User: A phenylalanine sits in a loop of bacterial pyridoxamine 5'-phosphate oxidase, near a helical methionine and several acidic residues. How does an 82-residue minibinder meet this site?

Target sequence: MVEKQIKHVLKKRDRLLASAKTLGISVLVYEENVPFADVGYAPFIRAEGCFYIYSSHLSSHIRALINGSEARFFLIEDEEKSTNIWARVRLKFSADVLELARDDQRFSSLCSQIGKVHGPVMEMIRNFEDFHLFEIHPRHGTLVTGFAQAFSVSGSAFELTEHLRMS

Starting binder: MKKRETKSDRRERRQEEEEEFRKEARKIVKRRIKALQRILEELMTDKDISDKIKERRAKIVKEMLEYMAEQPGVSDEAEEEE

Predicted structure:
Amino acid sequence: MVEKQIKHVLKKRDRLLASAKTLGISVLVYEENVPFADVGYAPFIRAEGCFYIYSSHLSSHIRALINGSEARFFLIEDEEKSTNIWARVRLKFSADVLELARDDQRFSSLCSQIGKVHGPVMEMIRNFEDFHLFEIHPRHGTLVTGFAQAFSVSGSAFELTEHLRMS
Amino acid sequence: MKKRETKSDRRERRQEEEEEFRKEARKIVKRRIKALQRILEELMTDKDISDKIKERRAKIVKEMLEYMAEQPGVSDEAEEEE
């Protein structure tokens, strides 16, 4: 890949990360030893390379995160911003997931940061006992920026590690 | 010796688990209502917040309270039929 093309890929990556507001969540759950995928989403903020979500355990995918289920995460550009619905810029990744307890020194600050991004509803729900704060630290993923433009990415900065071939 | 769980037993167990989850969810929603009511009271008595901001935030809280009151079994049980 030529250097100019790499710069465009990184720009699309950075635009996706700056504009997305909700994080897709897929979890692996077992029912009588049969694996099933469950899906959901949550509003997020990103700080120092980690994603933070604050969501209720009344949602099944949140209960799965609490229980340490395998999970995958997903970002995709808005439909209205896409010129080709089949080639929307998107990122999926694996991560380490840590629940932050309410007595964690960062809990109050992170809740305030979430409220600054997503509005005053956060101040109303931050004391709801069924809500949990998670820190999601990206490890490995796939960034797609167009047809035949799929890349392996690594780390919390989603650095490009490999151009994936379409064969 | 006890017998294995049948398909009918598994269905009954799942129904019981669903009902227990719904009961717990209703309790959680009732506690959320109490918390929102406290937030609304504190908002209306806060002298450091402008009347315009109070109105906007109070509207949001009242909308959340209205939504939660529509949940089965959350309001006064005599007034809400399931």

Expert: Binder helix 1 runs past the target's E32, L58 and that phenylalanine, F128, while helix 2 rests on target M124. All structures here are predicted, and each outcome reflects a computed assessment of the interface, with nothing measured.

User: What happens with R32→V and L36→R in helix 1?

Expert: The modelled interface deteriorates sharply, leaving no reliable pose. Binder R32 normally hydrogen-bonds to target S56, forms a salt bridge with D130 and joins binder L36 against F128. Valine cannot make those polar bonds, and arginine brings charge to a hydrophobic contact, so either could be responsible.

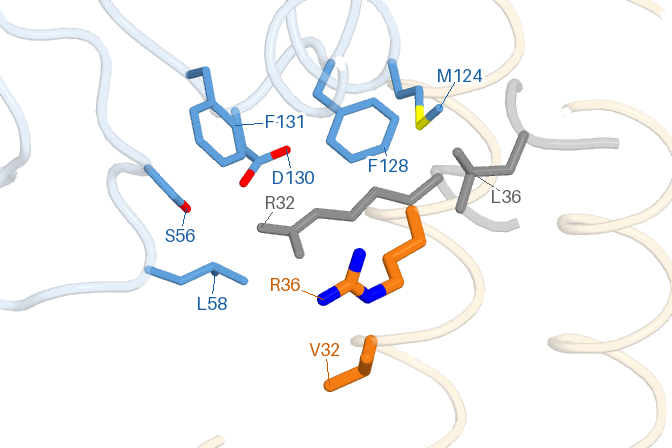
R32→V and L36→R overlaid on the earlier pose near target S56, F128 and D130, with old side chains gray, new ones orange and target residues blue. In every panel, a dashed line is a polar contact in that particular model; a bond that most other predictions lack is treated as absent in the text.

User: And R57→D with V61→M, in helix 2?

Expert: The modelled interface improves, and this candidate becomes the working design. Both positions touch target M124 before and after, while binder L36 loses F128, so the contacts leave the gain unexplained.

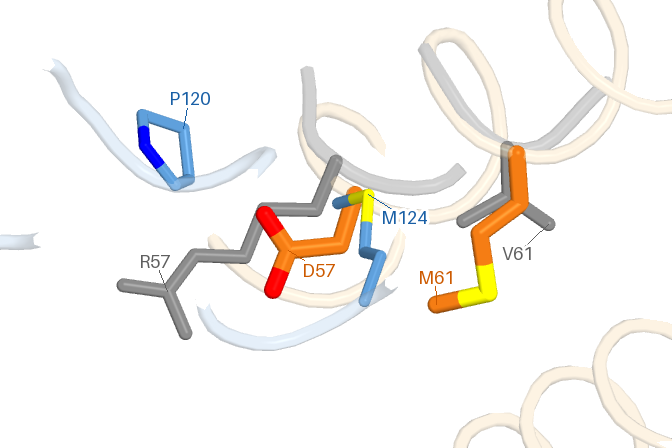
R57→D and V61→M beside target P120 and M124.

User: What about R31→Q, A35→V and M61→A?

Expert: Together they improve the modelled interface and are carried forward. Position 31 gives up its salt bridge to target E129, and A61 only grazes M124. However, V35 reaches target N127 and F128, where alanine had no steady contact. Binder L36 and M68 also settle against F128, and I60 against P120. Fuller packing around the ring may outweigh the lost charge pair.

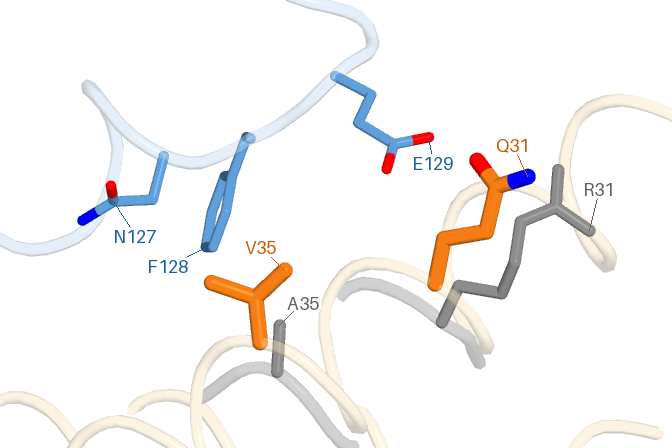
A35→V and R31→Q beside target N127, F128 and E129.

User: How do R10→E, F21→L and I39→M fare?

Expert: The modelled interface deteriorates, so they are dropped. Binder F21 lies against target L58 and R63, whereas leucine merely brushes R63. Position 10 has no steady contact either way, and 39 keeps target M124, making the missing ring the likeliest cause.

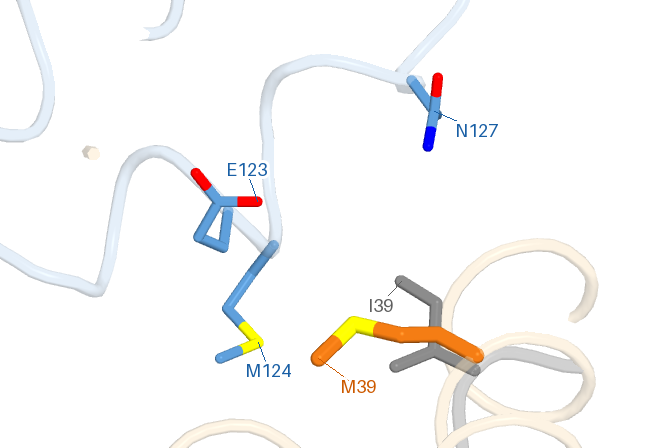
I39→M beside target E123, M124 and N127.

User: Suppose helix 1 takes I28→F and R32→Y?

Expert: The deterioration is severe, and no dependable pose emerges. Binder I28 fits against target H57, L58 and D130, where a ring may be too bulky. Tyrosine also lacks the positive charge that pairs R32 with target D130.

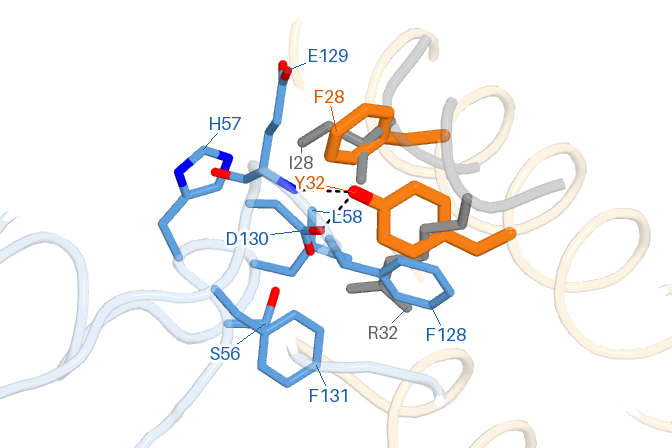
R32→Y and I28→F near target S56, H57, L58 and D130.

User: What do R13→M, F21→W and R32→Q give?

Expert: A large deterioration, with the binder's placement uncertain. The substitutions remove salt bridges from binder R13 to target E32 and from binder R32 to target D130, and enlarge the ring beside L58. Glutamine can hydrogen-bond, but is shorter than arginine and neutral. The separate effects cannot be untangled.

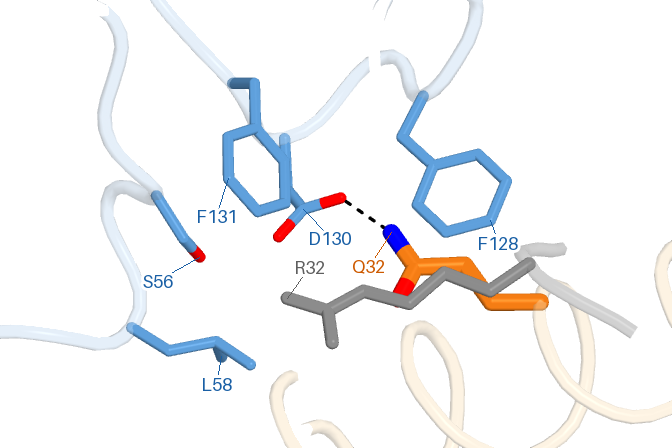
R32→Q near target S56, F128 and D130.

User: And F21→M with M64→F?

Expert: Here the modelled interface deteriorates. In helix 2, F64 extends methionine's contact with target M124 to V121, I125 and F128, and binder I39 gains N127. But M21 lets go of target L58 and R63, and binder M68 loses F128. Extra packing at one end apparently fails to offset these losses.

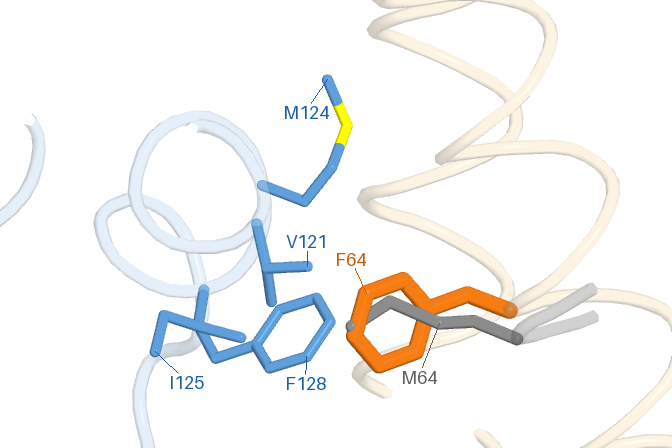
M64→F among target V121, M124, I125 and F128.

User: What comes of Q31→S and D57→I?

Expert: The modelled interface deteriorates greatly, and no pose is trustworthy. Binder Q31 only skims target E129, and binder D57 leans on M124. Those modest contacts do not explain so large a change.

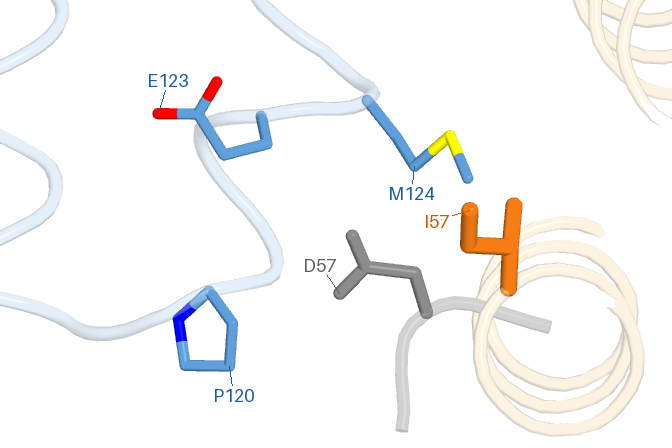
D57→I near target P120, E123 and M124.

User: Next is K2→F, in the opening loop, with I28→A.

Expert: This pair improves the modelled interface and enters the working design. Position 2 has no steady contact before or after. A28 keeps target D130 but releases H57 and L58; binder E24 now hydrogen-bonds to that histidine, and A25 meets L58. A smaller side chain may let the neighboring helical turn sit closer.

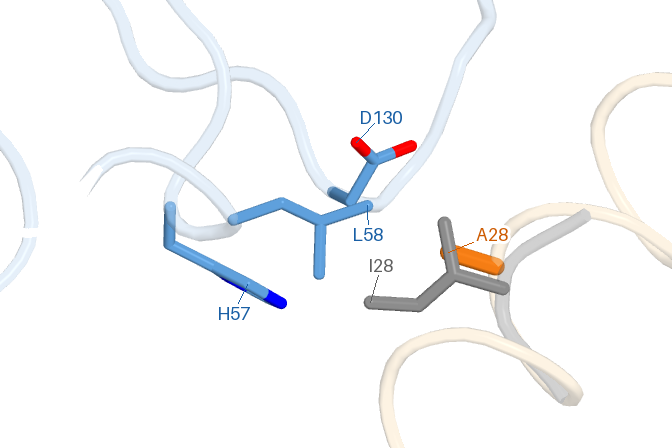
I28→A beside target H57, L58 and D130.

User: What about F21→V and L36→A?

Expert: The modelled interface deteriorates steeply. V21 loses target L58 and scarcely reaches R63, while A36 keeps M124 but loses F128. Binder I60 gains target V121 and D57 loses M124. Shortening both side chains probably leaves both hydrophobic patches poorly covered.

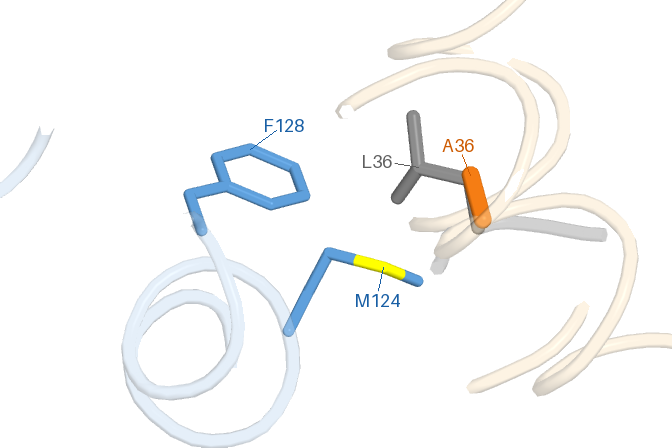
L36→A beside target M124 and F128.

User: And F21→M, I60→T and M64→L?

Expert: These bring a major deterioration and no credible pose. Besides removing the ring at 21, they alter binder I60, which covers target P120 and M124, and M64, which covers V121 and M124. Polar threonine and branched leucine may suit that nonpolar surface less well.

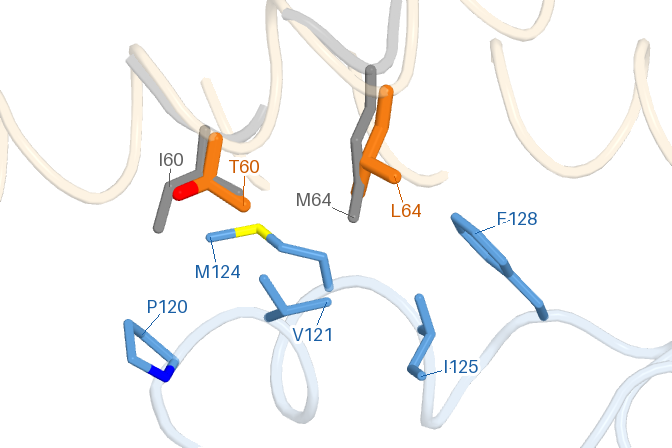
M64→L and I60→T overlaid on the earlier pose near target P120, V121 and M124.

User: How does helix 1 take E24→M, V29→Y and I39→F?

Expert: The modelled interface improves, and all three are kept. M24 trades a hydrogen bond to target H57 for packing across H57, L58 and R63. Y29 reaches L58, which valine did not, and binder A28 touches it too. F39 adds target E123 to its M124 contact, though binder I60 loses P120. Enclosing the leucine plausibly helps, but no substitution is tested alone.

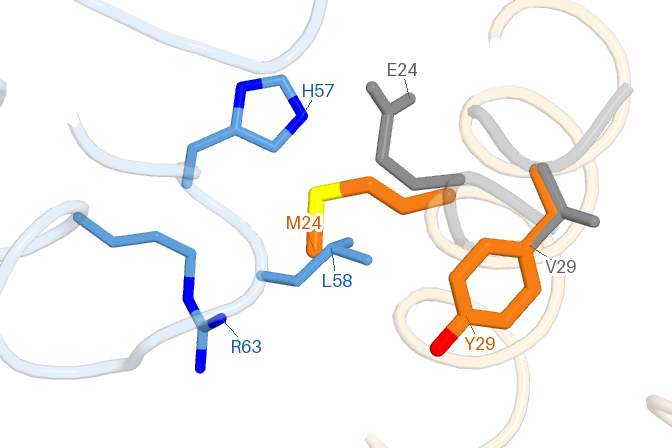
E24→M and V29→Y around target H57, L58 and R63.

User: What of M1→N, E16→Q and E17→K?

Expert: The modelled interface is essentially unchanged, and the working design stands. None of the original residues has a steady target contact. K17 only brushes target E32, forming no salt bridge despite its complementary charge.

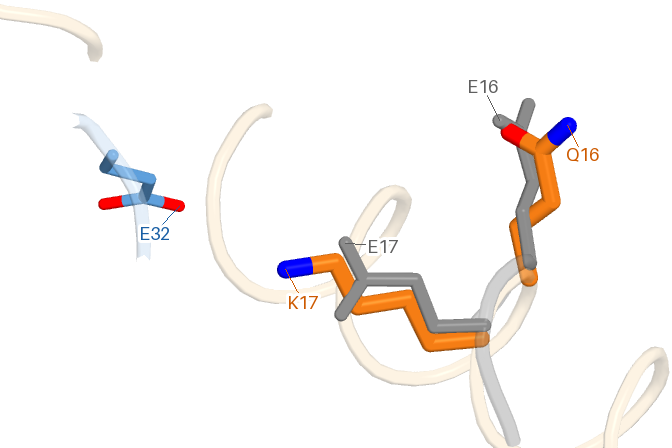
E17→K and E16→Q near target E32.

User: And L36→R with A61→F?

Expert: The modelled interface deteriorates heavily. Unlike leucine, R36 holds neither target F128 nor anything else. F61 presses more fully on M124, and binder K27, Q31 and L43 gain target E129, F128 and P120 respectively. Yet binder A25 and A28 leave L58, and M24 leaves R63, suggesting a shift that loosens that patch.

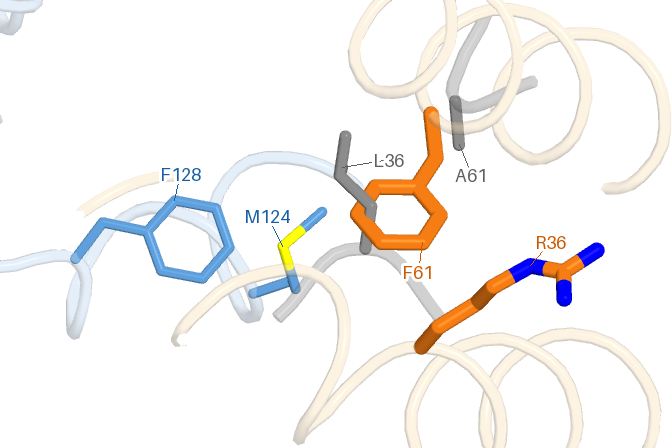
A61→F and L36→R near target M124 and F128, with the old binder overlaid on the new pose.

User: What happens with L36→G, F39→A and I60→V?

Expert: The modelled interface deteriorates by a wide margin. G36 hardly reaches target F128 or M124, A39 loses E123, and V60 moves from M124 to V121. Nearby helix 2 contacts rearrange, and binder M68 loses F128. Less hydrophobic bulk is a likely cause, and glycine may also destabilize the helix.

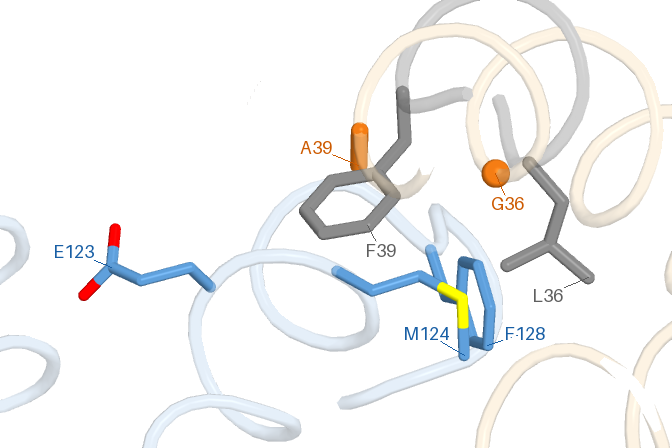
F39→A and L36→G near target E123, M124 and F128.

User: What about R13→K, R32→W and I60→R?

Expert: A drastic deterioration follows, without a convincing pose. Lysine preserves the charge facing target E32, but tryptophan cannot replace arginine's salt bridge to D130, and R60 puts charge where isoleucine meets target M124. Every candidate replacing binder R32 loses its pose, though always with other substitutions present.

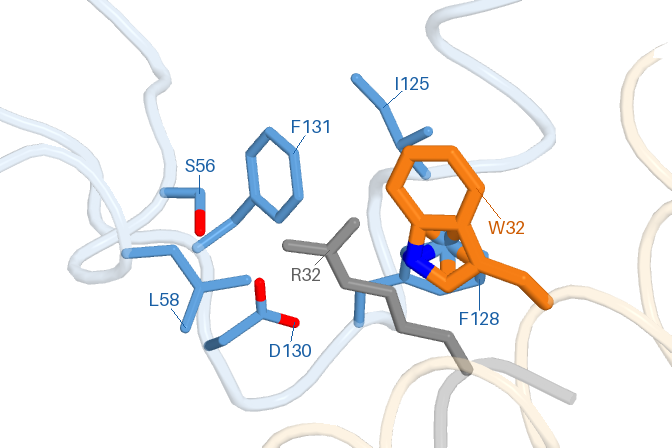
R32→W near target S56, F128 and D130.

User: And M24→D, D57→T and M68→W?

Expert: The modelled interface deteriorates. D24 hydrogen-bonds to target H57 but gives up methionine's packing there and on L58 and R63. T57 and W68 retain target M124 and F128 respectively. Binder R14 gains a salt bridge to target E32, while A28 loses L58 and R56 loses P120. Position 24 seems better served by packing than by a polar bond.

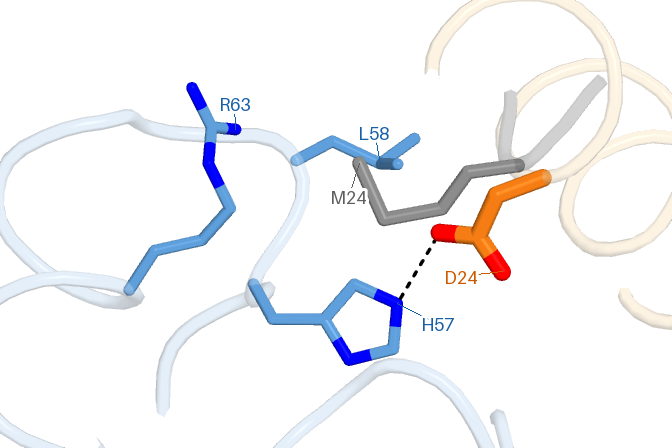
M24→D beside target H57, L58 and R63.

User: What do M1→N and D57→R do?

Expert: The modelled interface holds about level, so neither is adopted. Position 1 stays out of contact. Binder R57 keeps target M124 and adds P120, while binder R56 loses P120 and M64 loses M124. Either charge appears acceptable at 57 in this setting.

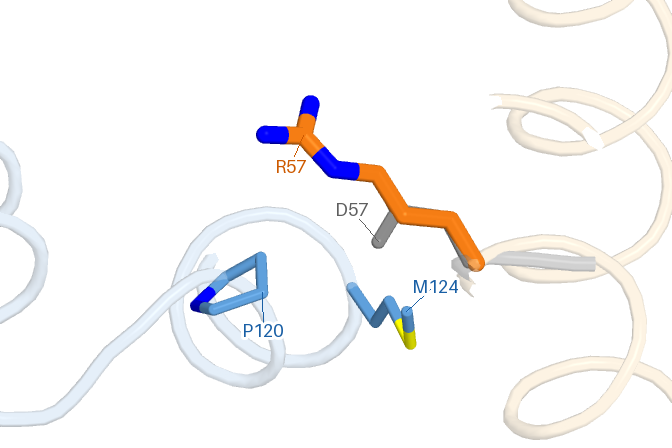
D57→R beside target P120 and M124.

User: Which design comes out best overall?

Expert: The working design, carrying K2→F, E24→M, I28→A, V29→Y, R31→Q, A35→V, I39→F, R57→D and V61→A. Its modelled interface is greatly improved over the start and confidently predicted.

Final binder: MFKRETKSDRRERRQEEEEEFRKMARKAYKQRIKVLQRFLEELMTDKDISDKIKERDAKIAKEMLEYMAEQPGVSDEAEEEE

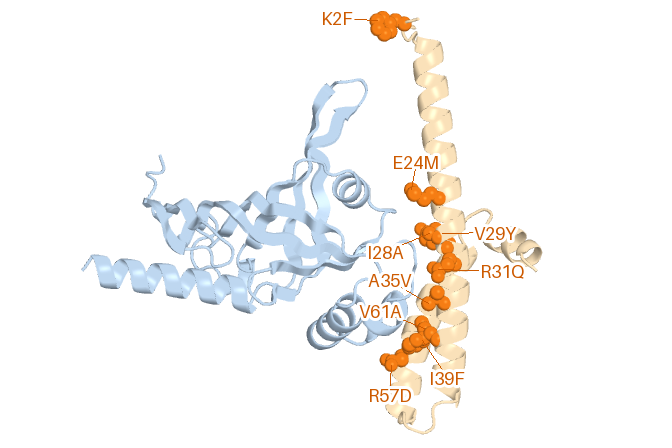
The final complex, with the target pale blue, the binder pale orange and side chains that differ from the start as orange spheres.

User: So what does this target want from a binder?

Expert: The predictions favor a long, positive arginine at binder position 32, linking target S56, F128 and D130, with hydrophobic packing on either side. Target L58 and its neighbors suit binder F21, M24 and Y29, with small alanines at 25 and 28. Target F128 suits nonpolar V35, L36 and M68, while M124 is covered by binder F39, I60 and M64. At the edges, binder R10 and R13 pair with target E32, and Q31 hydrogen-bonds to the backbone of target N127 and E129.

The predictions disfavor replacing binder R32 or F21, shrinking L36 or I60 or making either charged, and placing acid at 24 or a ring at 28. Because these substitutions come in groups, the recurring patterns deserve more trust than any single attribution.